Nanobody replacements against an OST-HTH/LOTUS domain protein

The target was an OST-HTH/LOTUS domain-containing protein from Actinomycetes.

Target sequence: MGITEKPDPRRSAAELKQDTGLVTLLRSAVDATSDEDGWAPLAAVGNIILKRRPDFDARNYGYPKLSGLIEATTLFQVDRCSVGAGKPAVVYVLDDRQRTEPGLRAGQ

Starting nanobody, numbered sequentially rather than by an antibody scheme: EVQLVESGGGLVQAGGSLRLSCVASGITELSLMMAWYRQPPGNERDWVATIGSTTTRYADSVKGRFTVSRDNAKNTLYLQMNSLEPEDTATYYCWDKFRKIWGQGTLVTVSS

Folding the sequences together gives this model.
């Protein structure tokens, strides 16, 4: 009876955050592709990750997409930009350490 | 054809306030990721503020003085600028981060 049969290969937020290699990879990719406002297009983030680690795959962490893996870390904010009818949304990511708020909250 | 048009700029004394508007036409809704930039005379454009779906971000130089907001029913982005200083003198632009469209700009002049 092998231990290899797990109910869910998906890693938890706590496990993802403890993987310092993953966290460093994600944060450096977002930093390298963000504008001055800290928001980076997910497509550019993905391209940098693959350039640095060609064997990277979010599915190895139990997530079908990079956006889902990034959200699961709870270290980033994810916004989806509407681009019009019939076109897919563009996804942006922000490192939560760079989130700032005015004295009066505008977005919650 | 998508266009962004800023308004509300003008001459104001130091310590004063202005509210800028950016109206989008040619689209049914603003992008969820919109920003304000400014270009001081003779300088490059500098980031001022960005508004997303759940949070806002501000350049350090304007934190606590400027507030970005939006009214999606009017396709309008706002920048409330308080406690203005001469260093805030610039042409202010709204920026659609996805469509990569700049507005025309509106000039703000803060006199001492």

All structures and binding outcomes here were computed, and none came from an assay.

1. The first mutant combined T54->S, R57->Y and R99->V. The binder's R57 in CDR2 had hydrogen-bonded to the backbone of target D37 and Q98, while its T54 and R99 only grazed the target. The predicted outcome was a large loss of affinity. No reliable pose emerged, perhaps because tyrosine could not reproduce arginine's bonds, though any of the three could have contributed.

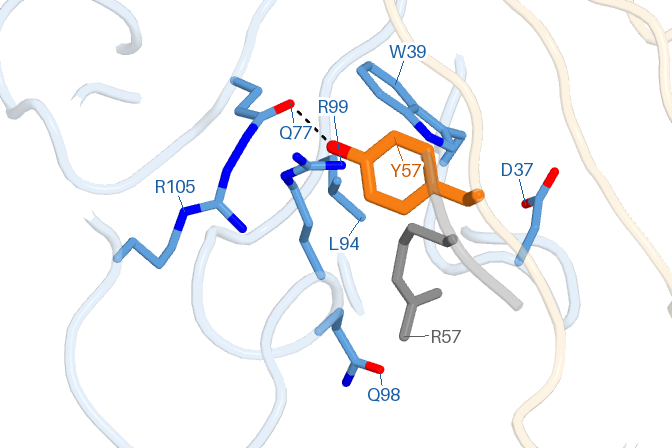
R57->Y near target D37, L94 and Q98, with the old side chain gray, the new one orange and target residues blue. Only one of the repeated predictions is pictured each time, with dashes for its possible hydrogen bonds; the text counts only contacts that most of the models share.

2. K97->Y replaced a CDR3 lysine that formed salt bridges with target D35 and D37 and lay against Y92. The binder's modelled hold became much weaker. It had no dependable pose, which suggested that this acidic loop needed a positive partner.

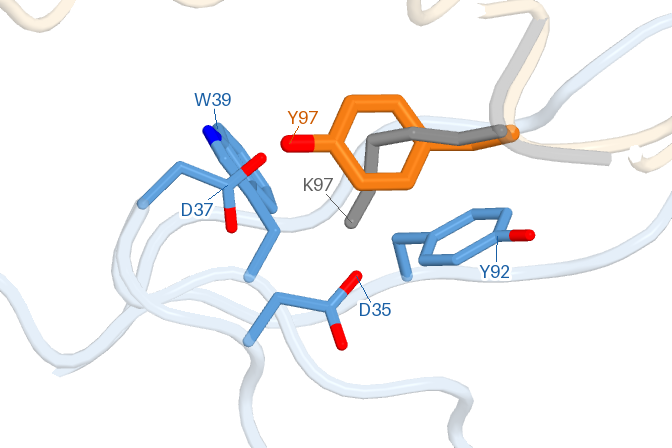
K97->Y overlaid on the incumbent's pose, with target D35, D37 and Y92.

3. T56->S changed a CDR2 residue that brushed target T100 and E101, while K97->E reversed the charge facing the two aspartates. I'd call the pair a heavy loser for predicted binding. The complex was unresolved, plausibly because glutamate repelled those acids.

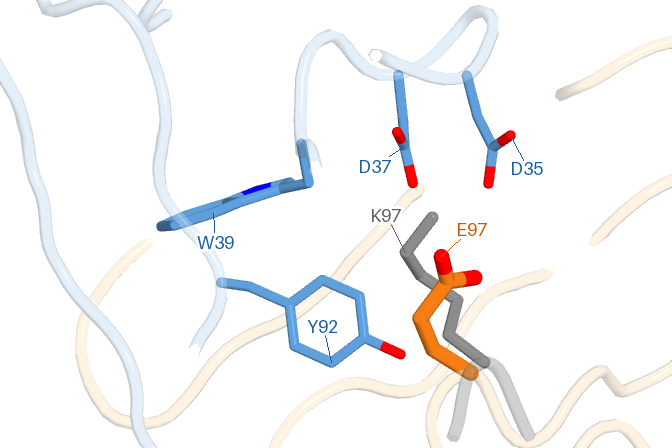
K97->E overlaid on the incumbent's pose, with target D35 and D37.

4. With the peripheral T56->S and with K97->H at the salt bridges, the nanobody was predicted to be a far inferior binder. No convincing pose appeared. Histidine, shorter and mostly uncharged at neutral pH, was probably a poor substitute for lysine.

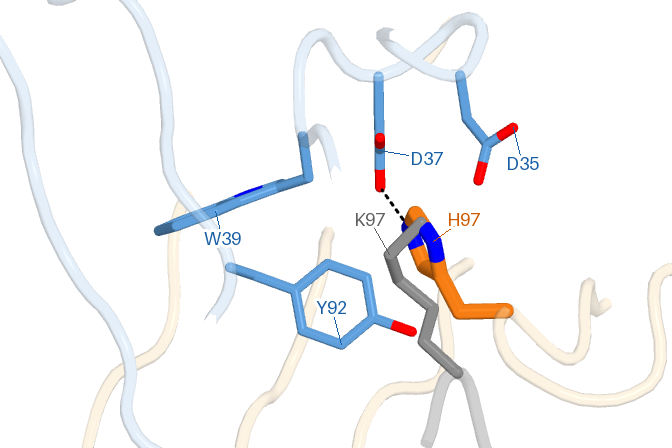
K97->H beside target D35, D37 and Y92.

5. L32->I altered a CDR1 contact with target C81, and T56->I altered the threonine skimming target T100 and E101. The predicted result was a gain of affinity, and this became the incumbent. I32 still met C81, while I56 made no lasting contact. In the shifted pose, binder R57 and K97 picked up target W39, although binder S53 lost a hydrogen bond to target D79. Neither replacement could be credited alone.

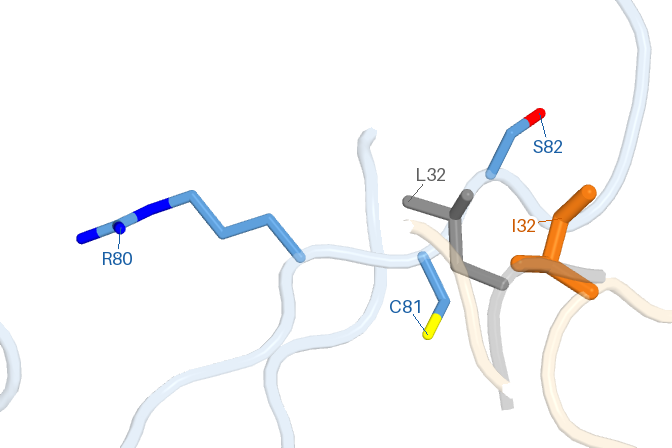
L32->I beside target R80, C81 and S82.

6. F98->I replaced a CDR3 ring that, in the incumbent, rested only on target V90. The computed hold grew stronger, and I98 was carried forward. It reached target C81, V83, V90 and Y92, suggesting that a compact, branched side chain fitted this hydrophobic patch better. The pose also moved, so that binder S53 regained its bond to target D79 while T54 and T55 lost theirs.

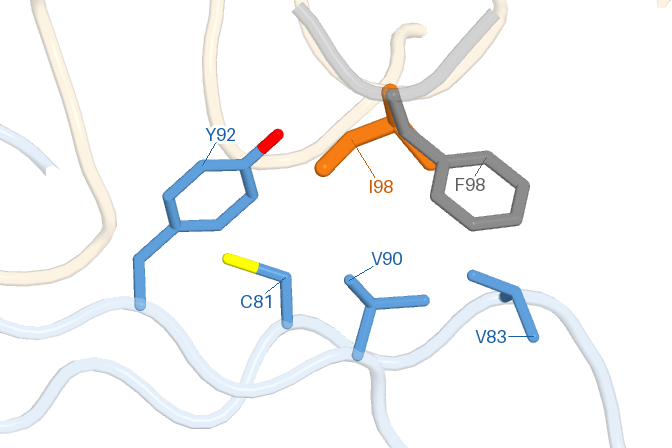
F98->I among target C81, V83, V90 and Y92.

7. I32->T changed the residue against target C81, and T50->Q changed a CDR2 hydrogen-bond partner of target D37. Together they were clear losers, predicted to bind far less well. T32 added bonds to the backbone of target S82, but Q50 left D37 for W39 as the pose shifted. Giving up D37 may have outweighed the new bonds.

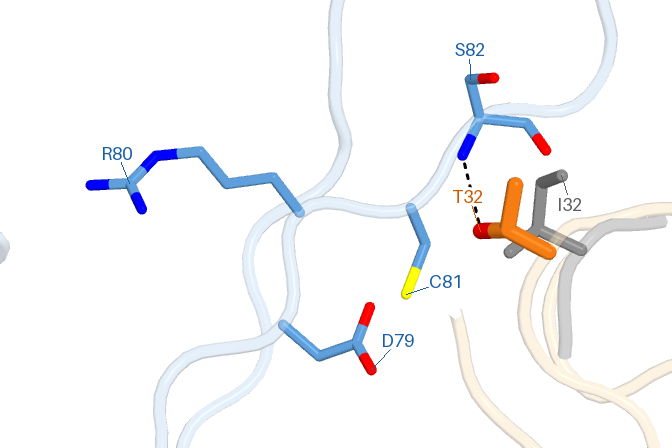
I32->T beside target C81 and S82.

8. G52->K and S53->T sat in CDR2, where the glycine had grazed target D79 and the serine had hydrogen-bonded to it. With both installed, the model gave a much poorer binder. It found no trustworthy pose, so perhaps the extra bulk crowded the loop despite lysine's complementary charge.

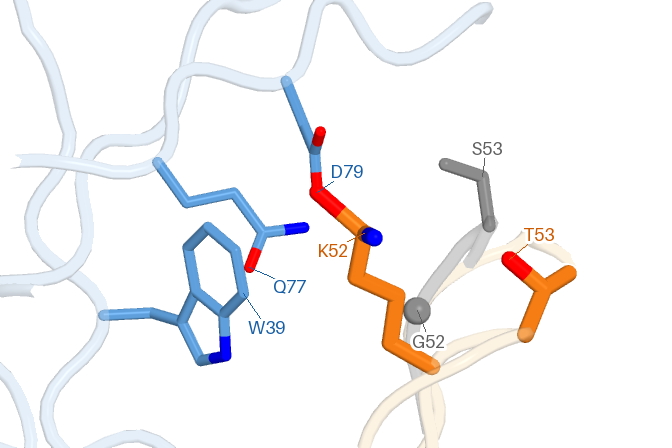
G52->K and S53->T near target W39, Q77 and D79.

9. This mutant carried I32->G, M33->I and R57->K. In CDR1, I32 had touched target C81 and M33 had spanned W39, D79, C81 and Y92, while binder R57 bonded to the target backbone. Predicted affinity fell sharply. K57 kept those bonds in a shifted pose, but G32 made little contact and I33 reached only C81 and Y92. Thinner CDR1 packing was a likely cause.

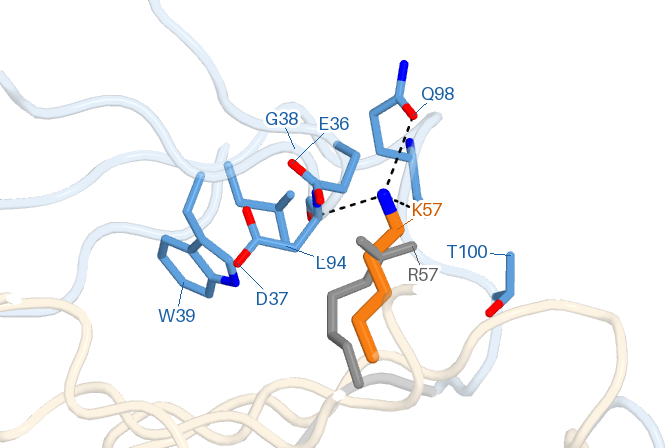
R57->K near target D37, L94 and Q98.

10. G52->Y and T54->P changed two light contacts near target D79, and K97->F removed the charge facing target D35 and D37. The modelled grip was far weaker, with no settled pose. Losing the salt bridges could have sufficed, although a ring and a proline may also have distorted CDR2.

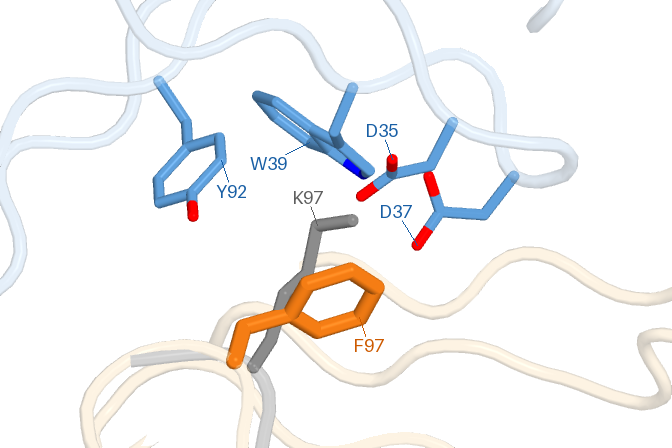
K97->F overlaid on the incumbent's pose, with target D35, D37 and Y92.

11. T50->H and S53->T replaced the hydrogen-bond partners of target D37 and D79, respectively. I'd rate this a major loser for predicted binding. The nanobody could not be placed reliably, possibly because both sites had room only for their original small hydroxyl side chains.

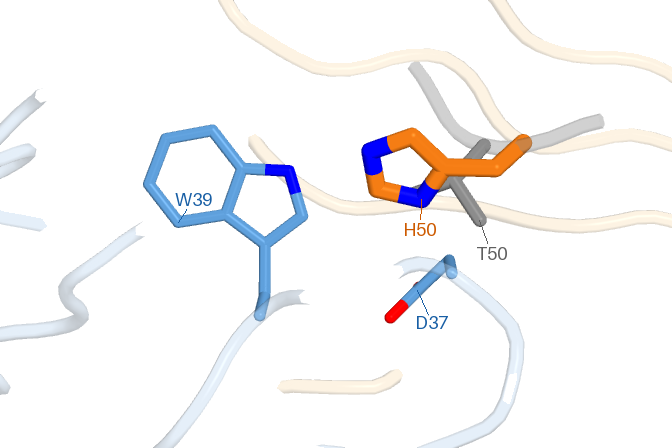
T50->H beside target D37 and W39.

12. G52->A added a methyl group near target D79, and K97->S shortened the side chain bridging target D35 and D37. The computed result was a greatly inferior binder, without a credible pose. Serine was polar, but presumably lacked the necessary reach and charge.

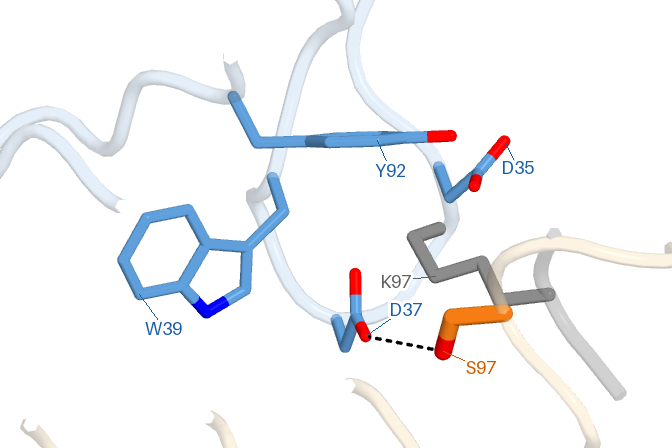
K97->S beside target D35, D37 and Y92.

13. R57->E alone replaced the arginine that bonded to the backbone of target D37 and Q98. The prediction was a steep loss of affinity. E57 still touched target L94 and formed a salt bridge with target R99, but both backbone bonds disappeared. A carboxylate cannot donate hydrogen bonds to carbonyls, and the new bridge apparently did not compensate.

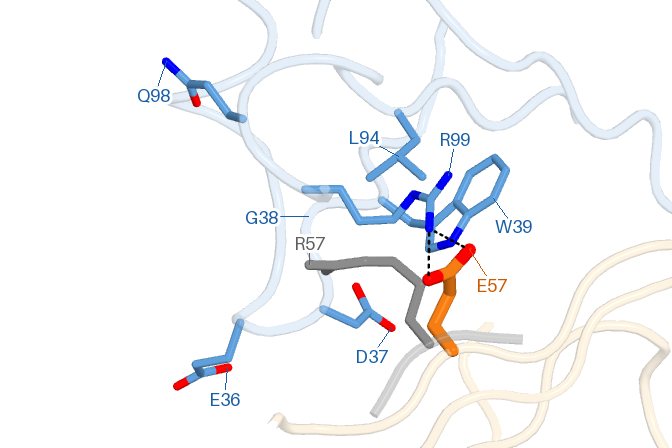
R57->E near target D37, L94, Q98 and R99.

14. M33->V shortened the residue spanning target W39, D79, C81 and Y92, and K97->H again altered the salt-bridging lysine. The predicted hold weakened greatly, leaving no clear pose. Since histidine had fared similarly in mutant 4, this said little about valine.

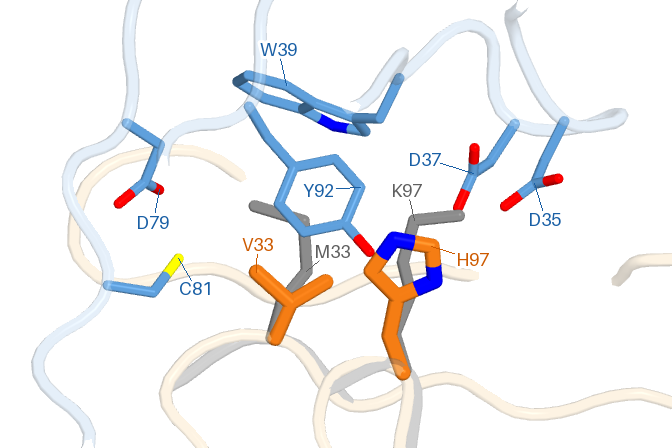
K97->H and M33->V overlaid on the incumbent's pose, with target D35, D37, W39 and Y92.

15. T28->D, I32->E and T55->S came together. In CDR1, T28 had no stable contact and I32 touched target C81, while T55 in CDR2 met target W39 and bonded to Q77. I'd call the trio a winner for predicted binding, and it became the incumbent. D28 stayed clear and S55 only skimmed the surface, but E32 lay against target C81 and S82 and hydrogen-bonded to the S82 backbone. As the pose shifted, binder E29 reached target G84 and binder R99 bonded to the target's V83 backbone. A better grip on this loop plausibly explained the gain.

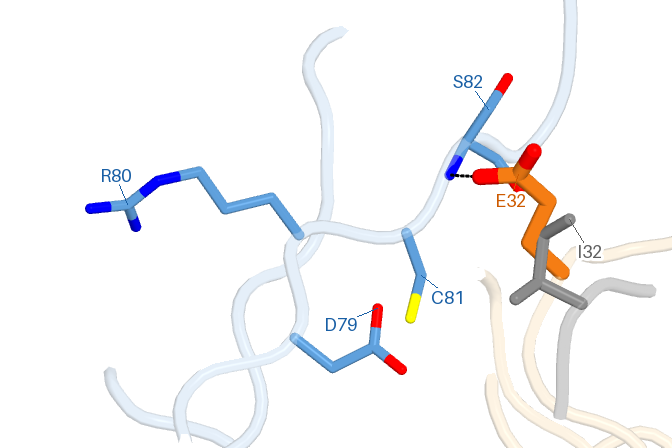
I32->E beside target R80, C81 and S82.

16. K97->I replaced a lysine that now bonded to the backbone of target W39 as well as bridging D35 and D37. The mutant was predicted to be a much worse binder and had no reliable pose. Hydrophobic bulk apparently could not stand in for the charged tip.

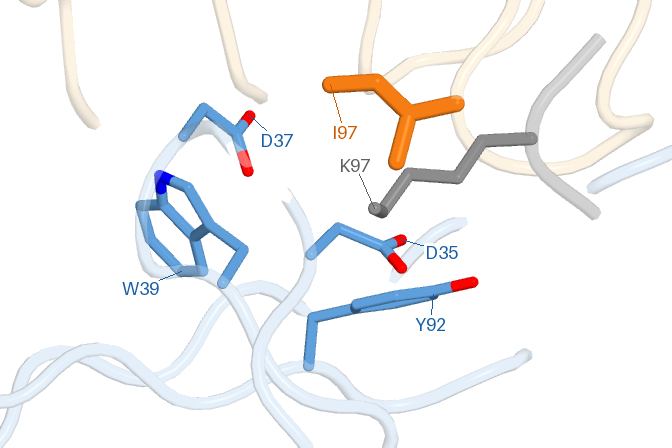
K97->I beside target D35, D37, W39 and Y92.

17. E32->I reversed one replacement from mutant 15, at the residue bonded to the backbone of target S82. The predicted outcome was a large drop in affinity. I32 touched only target C81, and binder E29 lost target G84. This single change showed that E32 mattered in this background, probably by securing the loop at S82.

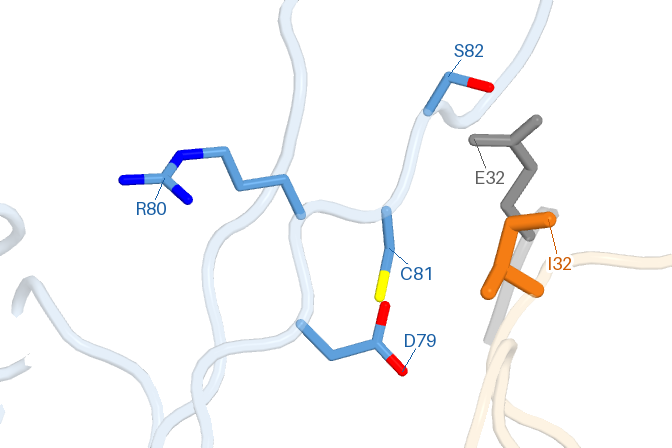
E32->I beside target C81 and S82.

18. E29->Q and L30->F changed CDR1 residues that touched target G84 and grazed S82, respectively, while K97->D put an acid opposite target D35 and D37. The computed hold was far weaker, and no dependable pose remained. Charge repulsion was the likeliest reason, obscuring any CDR1 effect.

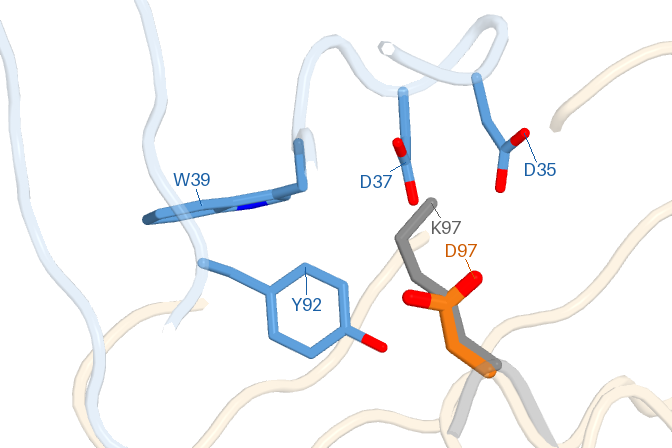
K97->D overlaid on the incumbent's pose, with target D35 and D37.

19. E32->I and I98->F replaced the partner of target S82 and the residue nestled against target V83, V90 and Y92. I'd call this a loser for predicted binding. The S82 hydrogen bonds vanished, F98 missed Y92, and binder E29 and R99 lost their contacts. Yet the drop was smaller than with E32->I alone, which the contacts did not explain, so isoleucine's advantage at 98 may have depended on context.

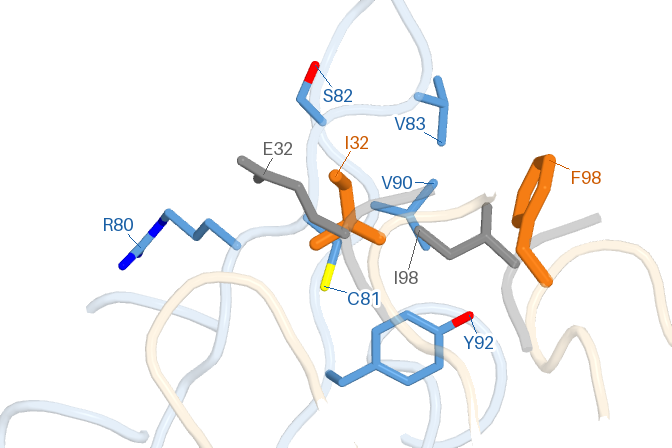
I98->F and E32->I near target C81, S82, V83, V90 and Y92.

The best design overall was mutant 15, which differed from the start by T28->D, L32->E, T55->S, T56->I and F98->I. It had a confidently modelled interface and was predicted to bind far better than the starting nanobody.

Final sequence: EVQLVESGGGLVQAGGSLRLSCVASGIDELSEMMAWYRQPPGNERDWVATIGSTSIRYADSVKGRFTVSRDNAKNTLYLQMNSLEPEDTATYYCWDKIRKIWGQGTLVTVSS

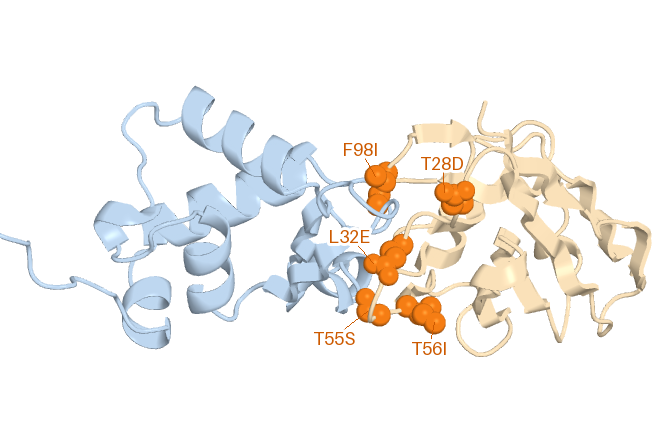
The final complex, with the target pale blue, the binder pale orange and side chains that differ from the start as orange spheres.

Above all, the predictions favored lysine at binder position 97, facing target D35 and D37: every mutant that replaced it lost a reliable pose. They also favored a long, positive hydrogen-bond donor at binder 57 for the backbone of target D37 and Q98, and glutamate at binder 32 against target C81 and S82. The target's hydrophobic surface suited the binder's flexible M33 across W39, C81 and Y92, and its branched I98 against V83, V90 and Y92. The framework's W47 held target E36 and D37 but was never varied.

Small residues looked preferable in CDR2, with T50 bonding to target D37 and G52 and S53 beside target D79, although these were only changed in combinations. The predictions argued against neutral or acidic residues at binder 97, an acid at 57, extra bulk at 50, 52 and 53, and returning to isoleucine at 32.